# Minibinder variants against bacterial dCMP deaminase

The binder covers a largely helical surface of bacterial dCMP deaminase, where exposed isoleucine, leucine and methionine side chains lie among polar groups, with loops along one side. The binder itself is an 80-residue, three-helix minibinder. Every structure and binding outcome described here comes from computation, not from experiment.

Target sequence: MPDKPIPISAPTPGPEPSRPSWESYFMEITQLVAKRSTCTRRSVGAIIVKDKRILSTGYNGAPSGVSHCLDIGCLREHLNIASGERHELCRGIHAEQNAIIQAALHGVSIKGAALFCTNLPCSICAKMLINAGIKKIVYLSGYADRMSLDLLEEAGVSVVQSDFGNEEDRV

Starting binder sequence: DGDEEDEENAARFEEVVEAFFIVMDAAYDELPDDEEREEYYANEVDMMAEQSGDKDSKKFIIENKDAILAAVKKLLEARR

Folding the sequences together gives this model.
């Protein structure tokens, strides 16, 4: 007499971790983009999204065979900038910069789009994003930069920290 | 005649220059002098060429690097 197998895959109504929200989905993609980084010090990724379509991607780093971007920290040391200050200068070519330029290379307008970034943009990148017409920023981690947040709020750019980092909720 | 490819490349050039200008203008005051700025900007253009997986985009950047930098420099000077 065969027993009915226990339904292993029978879903329970309610939380369904197998299908992420759009925000979590794009942030997972953004973290994959960061893995392409050529910077050995910190990997940063960014994507630009409009109407749920990825328009461009960018990751930080320097061109192969060029030591210039790895030396932004050297520039800070040369100018006696204390460790931990002016981070916007010490991380080479920023992921946000590359995403903006990549969209232009592909002939795609990013006006009104959202940026997903693994880190909160610094004040310099915030100015770039405002001038490029970005209207929403979703970031995963990073220290709150009051100047960056104030600039973005004044420009009417929505800034949201993703809760993707809560691993218990992602399961 | 000027074919459609030449007109599309001119529009693409203008969009690319604007994108580089937005990025480079935001970093302008954080660099100590024009020599450092020019080196930084040239490296940004080289980086985009190297990281372009698309042969068309890479070719466009390589062929237009000096023109892109010259156009951005003119825009930076006009802003100042």
């Amino acid at each position: 007499m065969p027993d009915k197998p226990i339904p292993i895959s029978a879903p329970t109504p309610g939380p369904e971790p197998s299908r992420p929200s759009w925000e979590s989905y794009f942030m997972e993609i953004t973290q994959l983009v960061a893995k392409r980084s050529t910077c050995t010090r910190r990997s940063v990724g960014a994507i630009i999204v409009k109407d749920k379509r990825i328009l461009s991607t960018g990751y930080n780093g320097a061109p192969s065979g060029v030591s210039h971007c790895l030396d932004i920290g050297c520039l800070r040391e040369h100018l006696n900038i204390a460790s931990g200050e002016r981070h916007e200068l010490c991380r080479g070519i920023h992921a946000e910069q590359n995403a903006i330029i990549q969209a232009a290379l592909h002939g795609v307008s990013i006006k009104g789009a959202a940026l997903f970034c693994t880190n909160l943009p610094c004040s310099i990148c915030a100015k770039m994003l405002i001038n490029a017409g970005i209207k929403k920023i979703v970031y995963l981690s990073g220290y709150a930069d009051r100047m960056s947040l104030d600039l973005l709020e004044e420009a009417g750019v929505s800034v949201v920290q993703s809760d993707f980092g809560n691993e218990e909720d992602r399961v | 005649d000027g074919d459609e490819e030449d007109e599309e490349n001119a529009a693409r050039f203008e969009e690319v220059v604007e994108a580089f200008f937005i990025v480079m203008d935001a970093a302008y005051d954080e660099l100590p002098d024009d020599e450092e700025r020019e080196e930084y900007y040239a490296n940004e253009v080289d980086m985009m060429a190297e990281q372009s997986g698309d042969k068309d985009s890479k070719k466009f950047i390589i062929e237009n690097k000096d023109a892109i930098l010259a156009a951005v420099k003119k825009l930076l000077e006009a802003r100042r």

In the starting model, binder helix 1 lays Val16, Ala19, Phe20, Ile22, Val23 and Ala26 across a patch that includes target Ile101, Ala104, Leu105 and Met128. Helix 2 reaches the target loops around Pro63 and Ile93, as well as target Gln97, Asn98 and Gln102. Helix 3 meets target Leu105 through Ile61. Each design is made from, and compared with, the best design so far, called the parent.

Design 1. The predicted grip of the Met48→Asn variant on the target tightens greatly. In the parent, this helix 2 methionine lies against target Asn98, Ile101, Gln102 and Leu105. The shorter asparagine keeps the Ile101 contact and hydrogen-bonds to Asn98, while binder Ser52 gains a hydrogen bond to target Gln102. A small amide probably suits this spot because it pairs with polar groups that methionine only covers. The edit is carried forward.

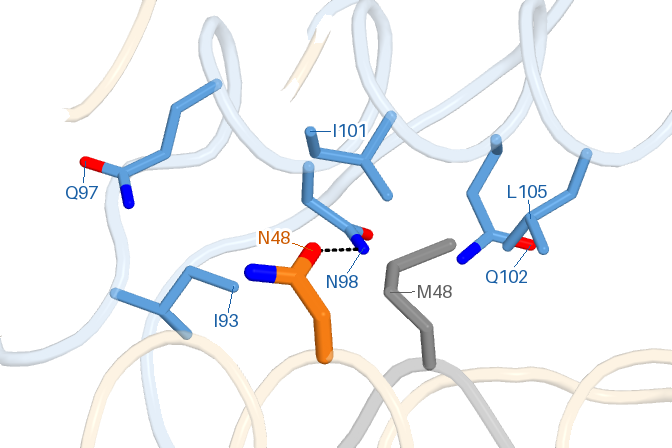
Met48→Asn beside target Asn98, Ile101, Gln102 and Leu105, with the old side chain in gray, the new one in orange and target residues in blue. Here and below, any dashes link polar atoms that lie close in one sampled model; some don't hold up in repeat predictions, and the text doesn't count them.

Design 2. On this prediction, Asn43→Ile with Glu44→Tyr would make binding much weaker. Both sit in helix 2, where Asn43 has no consistent target contact and Glu44 hydrogen-bonds to target Gln97. The variant cannot be placed reliably on the target, so its contacts are unknown. Trading that hydrogen bond for a bulky ring is a plausible cause, but the effects of the two edits cannot be separated. The parent stays.

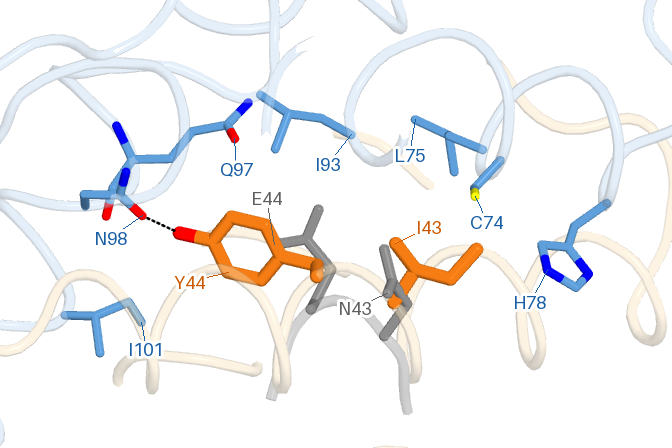
Asn43→Ile and Glu44→Tyr, with target residues including Ile93, Gln97 and Asn98.

Design 3. Glu30→Pro and Gln51→Asn, applied together, yield a far looser predicted binder. In the parent, Glu30 of helix 1 forms a salt bridge with target Arg86 and touches Ile124, though it also lies near the like-charged target Glu88. Gln51 of helix 2 hydrogen-bonds to the backbone of target Tyr59 and rests against Tyr59 and Asn98. No dependable complex emerges for the variant. Proline may distort the helix, and asparagine may be too short to reach the target backbone. Neither edit is kept.

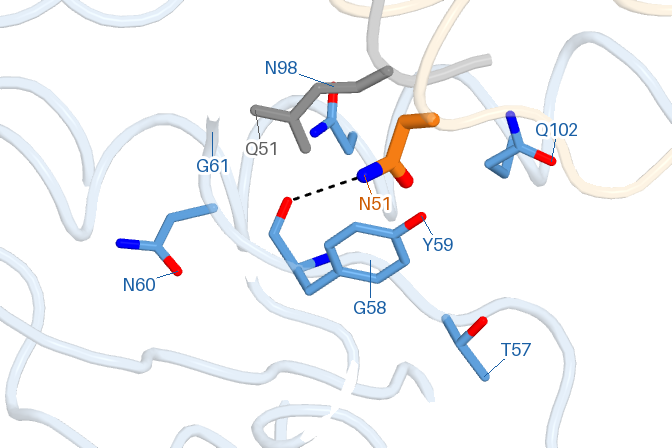
Gln51→Asn, with target Tyr59, Asn60, Gly61 and Asn98.

Design 4. The modelled grip of the Val23→Leu variant loosens sharply. Val23 sits on helix 1 among target Gln97, Ile101 and Met128, bridging two target helices. With leucine, the binder's position becomes uncertain. Both side chains are hydrophobic, so the likely problem is shape: leucine reaches farther and branches at a different carbon. Valine is retained.

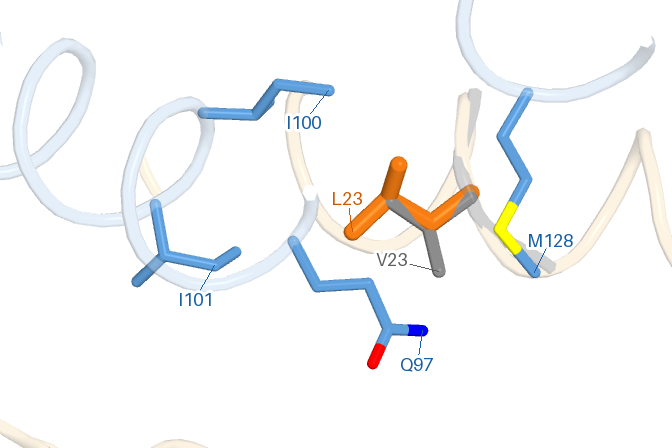
Val23→Leu, with target Gln97, Ile100, Ile101 and Met128.

Design 5. Phe60→Val is predicted to make binding much weaker. Phe60 of helix 3 only grazes target Leu105, and valine makes no lasting contact. Binder Ser57 gains a hydrogen bond to the Leu105 backbone, while binder Val16 loses contact with target Ala104. These small shifts do not explain so large a drop, and the ring may instead help hold the binder's own helices together. The edit is dropped.

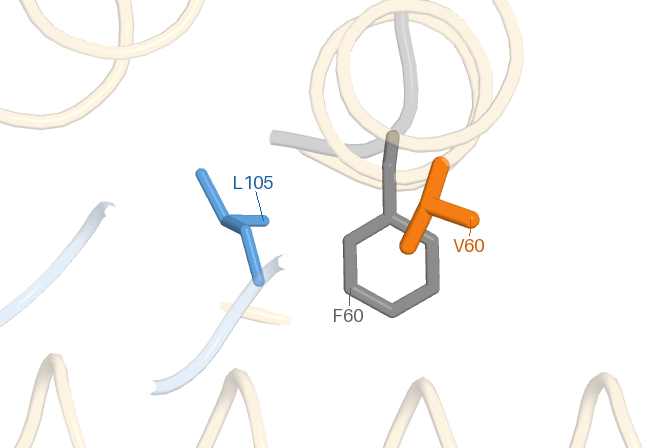
Phe60→Val, with target Leu105.

Design 6. Val16→Trp, applied to the parent, yields a much looser binder in the computation. Val16 of helix 1 fits against target Ala104 and Leu105, whereas the tryptophan variant has no well-defined placement. The large indole probably cannot fit where the binder and target helices come this close. The parent is unchanged.

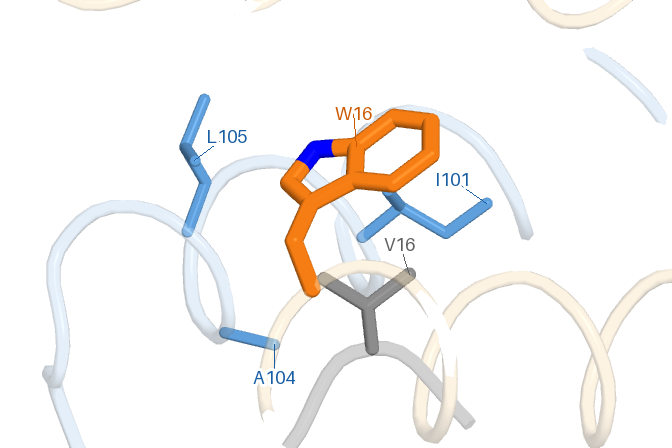
Val16→Trp, with target Ile101, Ala104 and Leu105.

Design 7. The expected grip of the Asp54→Tyr variant loosens greatly. Asp54, in the loop between helices 2 and 3, makes only marginal contact with target His106. Tyrosine lies against that histidine, but binder Val16 loses target Ala104. The contacts alone do not account for the size of the loss. One possibility is that aspartate, which often stabilizes turns and helix starts, helps shape this loop. Asp54 stays.

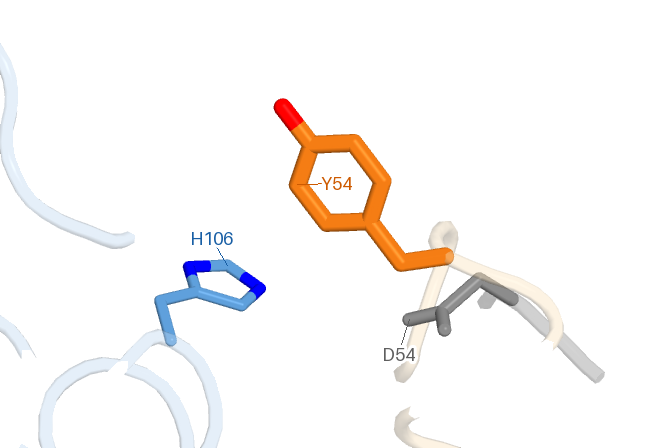
Asp54→Tyr, with target His106.

Design 8. On this prediction, Val23→Ala would make binding far weaker. The parent's valine touches target Gln97, Ile101 and Met128, and the alanine variant gives no trustworthy arrangement to compare with it. Removing two methyl groups probably leaves a gap. Taken with the leucine result, this suggests a site closely matched to valine's size and shape. The edit is not kept.

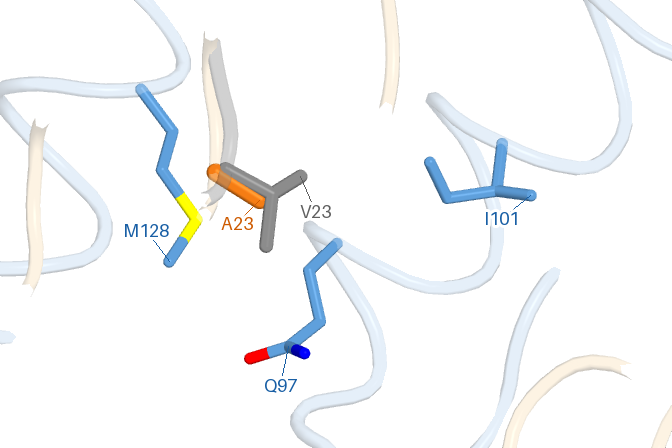
Val23→Ala laid onto the parent's pose, with target Gln97, Ile101 and Met128.

Design 9. Phe20→Glu, applied to this binder, yields a far looser predicted complex. Phe20 of helix 1 rests on target Ile101, in the middle of the covered surface. With glutamate, the model cannot settle on where the binder sits. The edit removes a broad nonpolar ring and probably puts a charge where it would have to shed water without gaining a partner. Phenylalanine is retained.

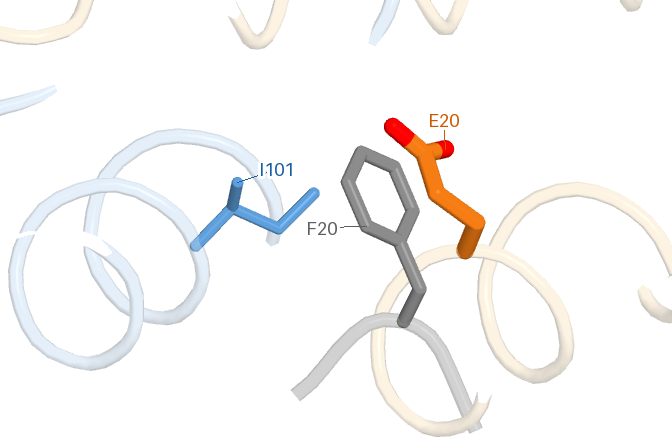
Phe20→Glu, with target Ile101.

Design 10. The computed grip of the Glu15→Arg variant tightens greatly. Glu15 of helix 1 scarcely reaches target Ala104. Arginine hydrogen-bonds to the Ala104 backbone and lies against target Gly107, although binder Gln51 loses its packing against target Asn98. The target helix ends here, and the free carbonyls at such an end would plausibly favor a long, positive hydrogen-bond donor over an acid. This design becomes the parent.

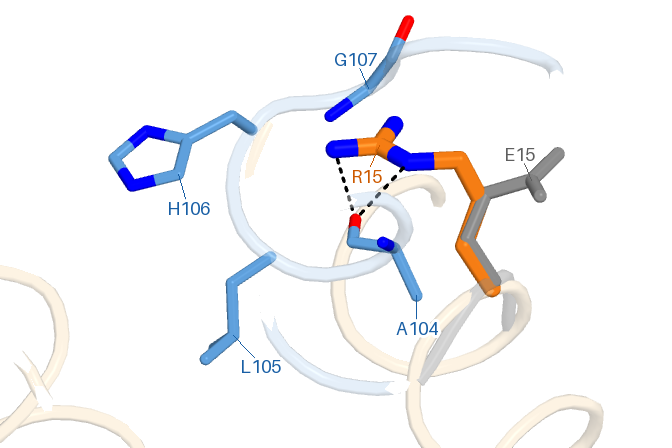
Glu15→Arg, with target Ala104, Leu105, His106 and Gly107.

Design 11. As modelled, Met47→Ser would make binding weaker. Met47 of helix 2 spans target Gly61, Ala62, Pro63, Ser64 and Ile93. Serine keeps only Ile93 of these and adds a hydrogen bond to target Asn98, while binder Gln51 loses its own bond to that residue. Among other shifts, binder Glu44 and Asp46 pick up target Ile93 and Pro63, respectively. The gains apparently do not replace methionine's broad coverage of the loop, and the parent stays.

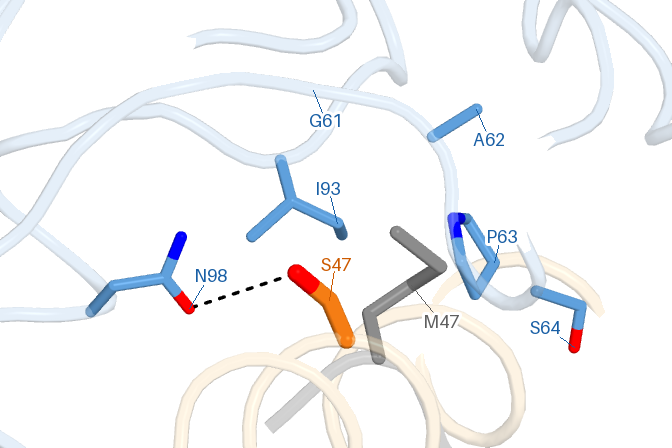
Met47→Ser, with target Gly61 through Ser64, Ile93 and Asn98.

Design 12. Ala26→Gly and Asn48→Met, applied together, are expected to yield a much looser binder. Ala26 of helix 1 nestles against target Ile124, Lys127 and Met128, whereas glycine only brushes Ile124 and Met128. Methionine at binder position 48 regains its earlier contacts but gives up the hydrogen bond to target Asn98. Binder Arg12, Glu36 and Glu44 also lose polar contacts, though Tyr40 gains one. Design 1 suggests that the return to methionine is costly, but the share due to glycine, a poor helix former, is unknown. Both edits are dropped.

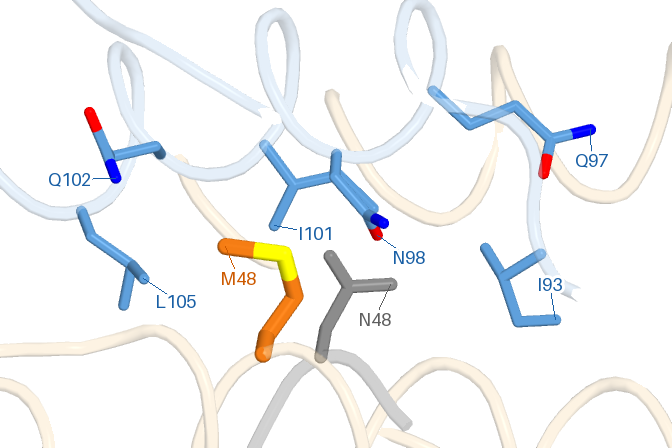
Asn48→Met, with target Asn98, Ile101, Gln102 and Leu105.

Design 13. The predicted grip of the variant with Ala27→Glu and Ile61→Leu tightens. Ala27 of helix 1 hardly meets target Ile124, while the longer glutamate lies against target Met128. In helix 3, leucine touches target Leu105 as isoleucine does. Binder Asn43 and Glu44 gain contacts with target Arg91 and Ile93, respectively, and binder Ala19 loses target Ile101. Binder Glu30 is also no longer close to target Glu88, which may ease repulsion. Neither edit can be credited alone, and both are carried forward.

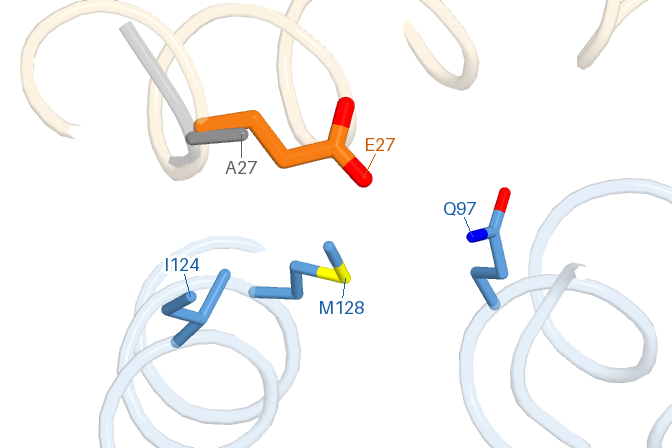
Ala27→Glu, with target Gln97, Ile124 and Met128.

Design 14. On this prediction, Ser57→Leu would leave binding about the same. Ser57 of helix 3 touches target Leu105, and leucine extends that contact to His106. However, the hydrogen bond from binder Ser52 to target Gln102 disappears, as does the packing of binder Asn43 and Gln51 against target Arg91 and Ile93. The gain and the losses may cancel. The parent keeps serine.

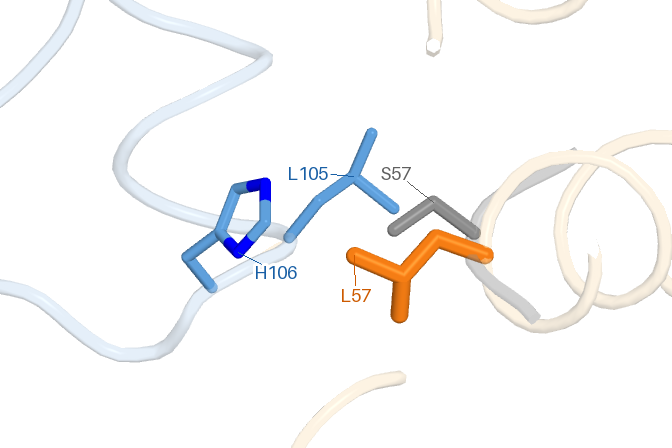
Ser57→Leu, with target Leu105 and His106.

Design 15. Arg12→Met, applied to this binder, yields predicted binding roughly equivalent to the parent's. Arg12 of helix 1 hydrogen-bonds to the backbone of target Leu105, and methionine makes a nonpolar contact with the same residue instead. This edge position seems to accept either kind of interaction from a long side chain. Arginine stays.

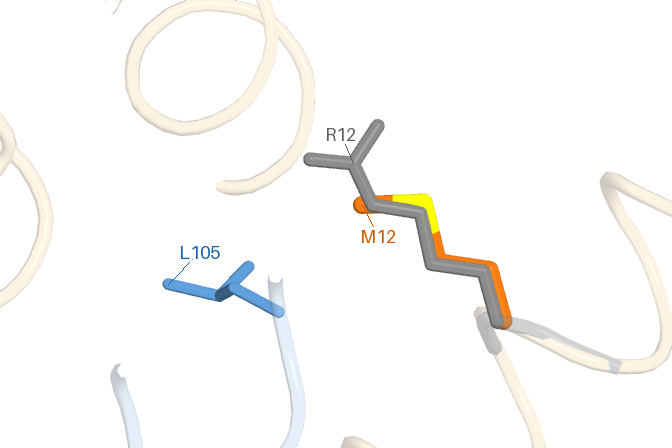
Arg12→Met, with target Leu105.

Design 16. The modelled grip of the Glu39→Gln variant loosens. Glu39 of helix 2 forms a salt bridge with target Arg91, while glutamine finds no stable partner. Binder Asn43 also loses its contacts with Arg91, and binder Ile22 leaves target Ala132, although binder Tyr40, Asp46 and Met47 gain contacts. Because glutamine is nearly the same size as glutamate, the missing charge is the likely cause. The edit is not kept.

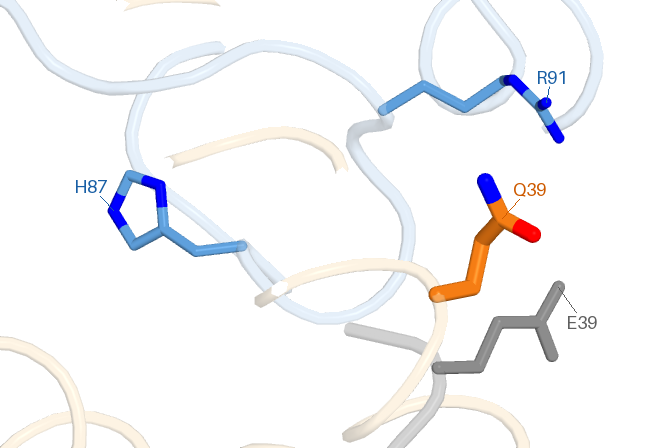
Glu39→Gln, with target His87 and Arg91.

The best of the series is design 13, which carries Glu15→Arg, Ala27→Glu, Met48→Asn and Ile61→Leu. It is predicted to bind far better than the starting binder, and its interface is modelled with confidence.

Final binder sequence: DGDEEDEENAARFERVVEAFFIVMDAEYDELPDDEEREEYYANEVDMNAEQSGDKDSKKFLIENKDAILAAVKKLLEARR

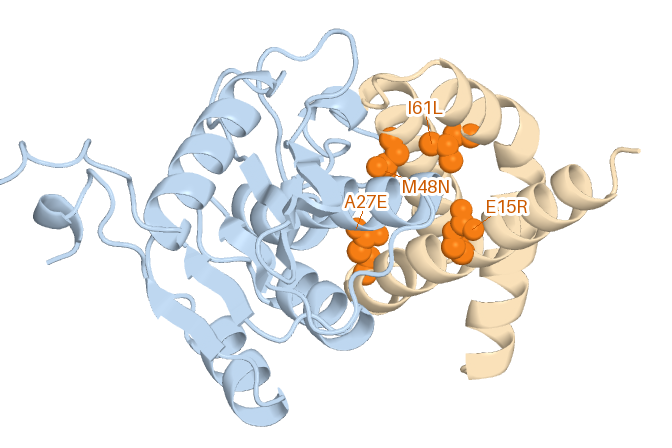
The whole final complex, with the target in pale blue, the binder in pale orange and the side chains that differ from the start as orange spheres.

Against this target, the predictions favor a closely fitted nonpolar face on helix 1, with Val16 against target Ala104 and Leu105, Phe20 on target Ile101, and Val23 between target Ile101 and Met128. On helix 2, they favor the long Met47 over the target loop around Pro63. Polar parts of the target appear to need matched partners: a small amide at binder position 48 for Asn98, arginine at 15 for the Ala104 backbone, and an acid at 39 for Arg91. Binder Glu44 and Gln51 add hydrogen bonds, but like Glu27 and Leu61 they are tested only in paired edits.

Binder positions 12 and 57 tolerate the nonpolar replacements tried. The predictions argue against enlarging Val16, changing the size of Val23 in either direction, putting an acid at 20, neutralizing Glu39, shortening Met47 or placing methionine at 48. They also favor keeping binder Asp54 and Phe60, even though these make little contact with the target.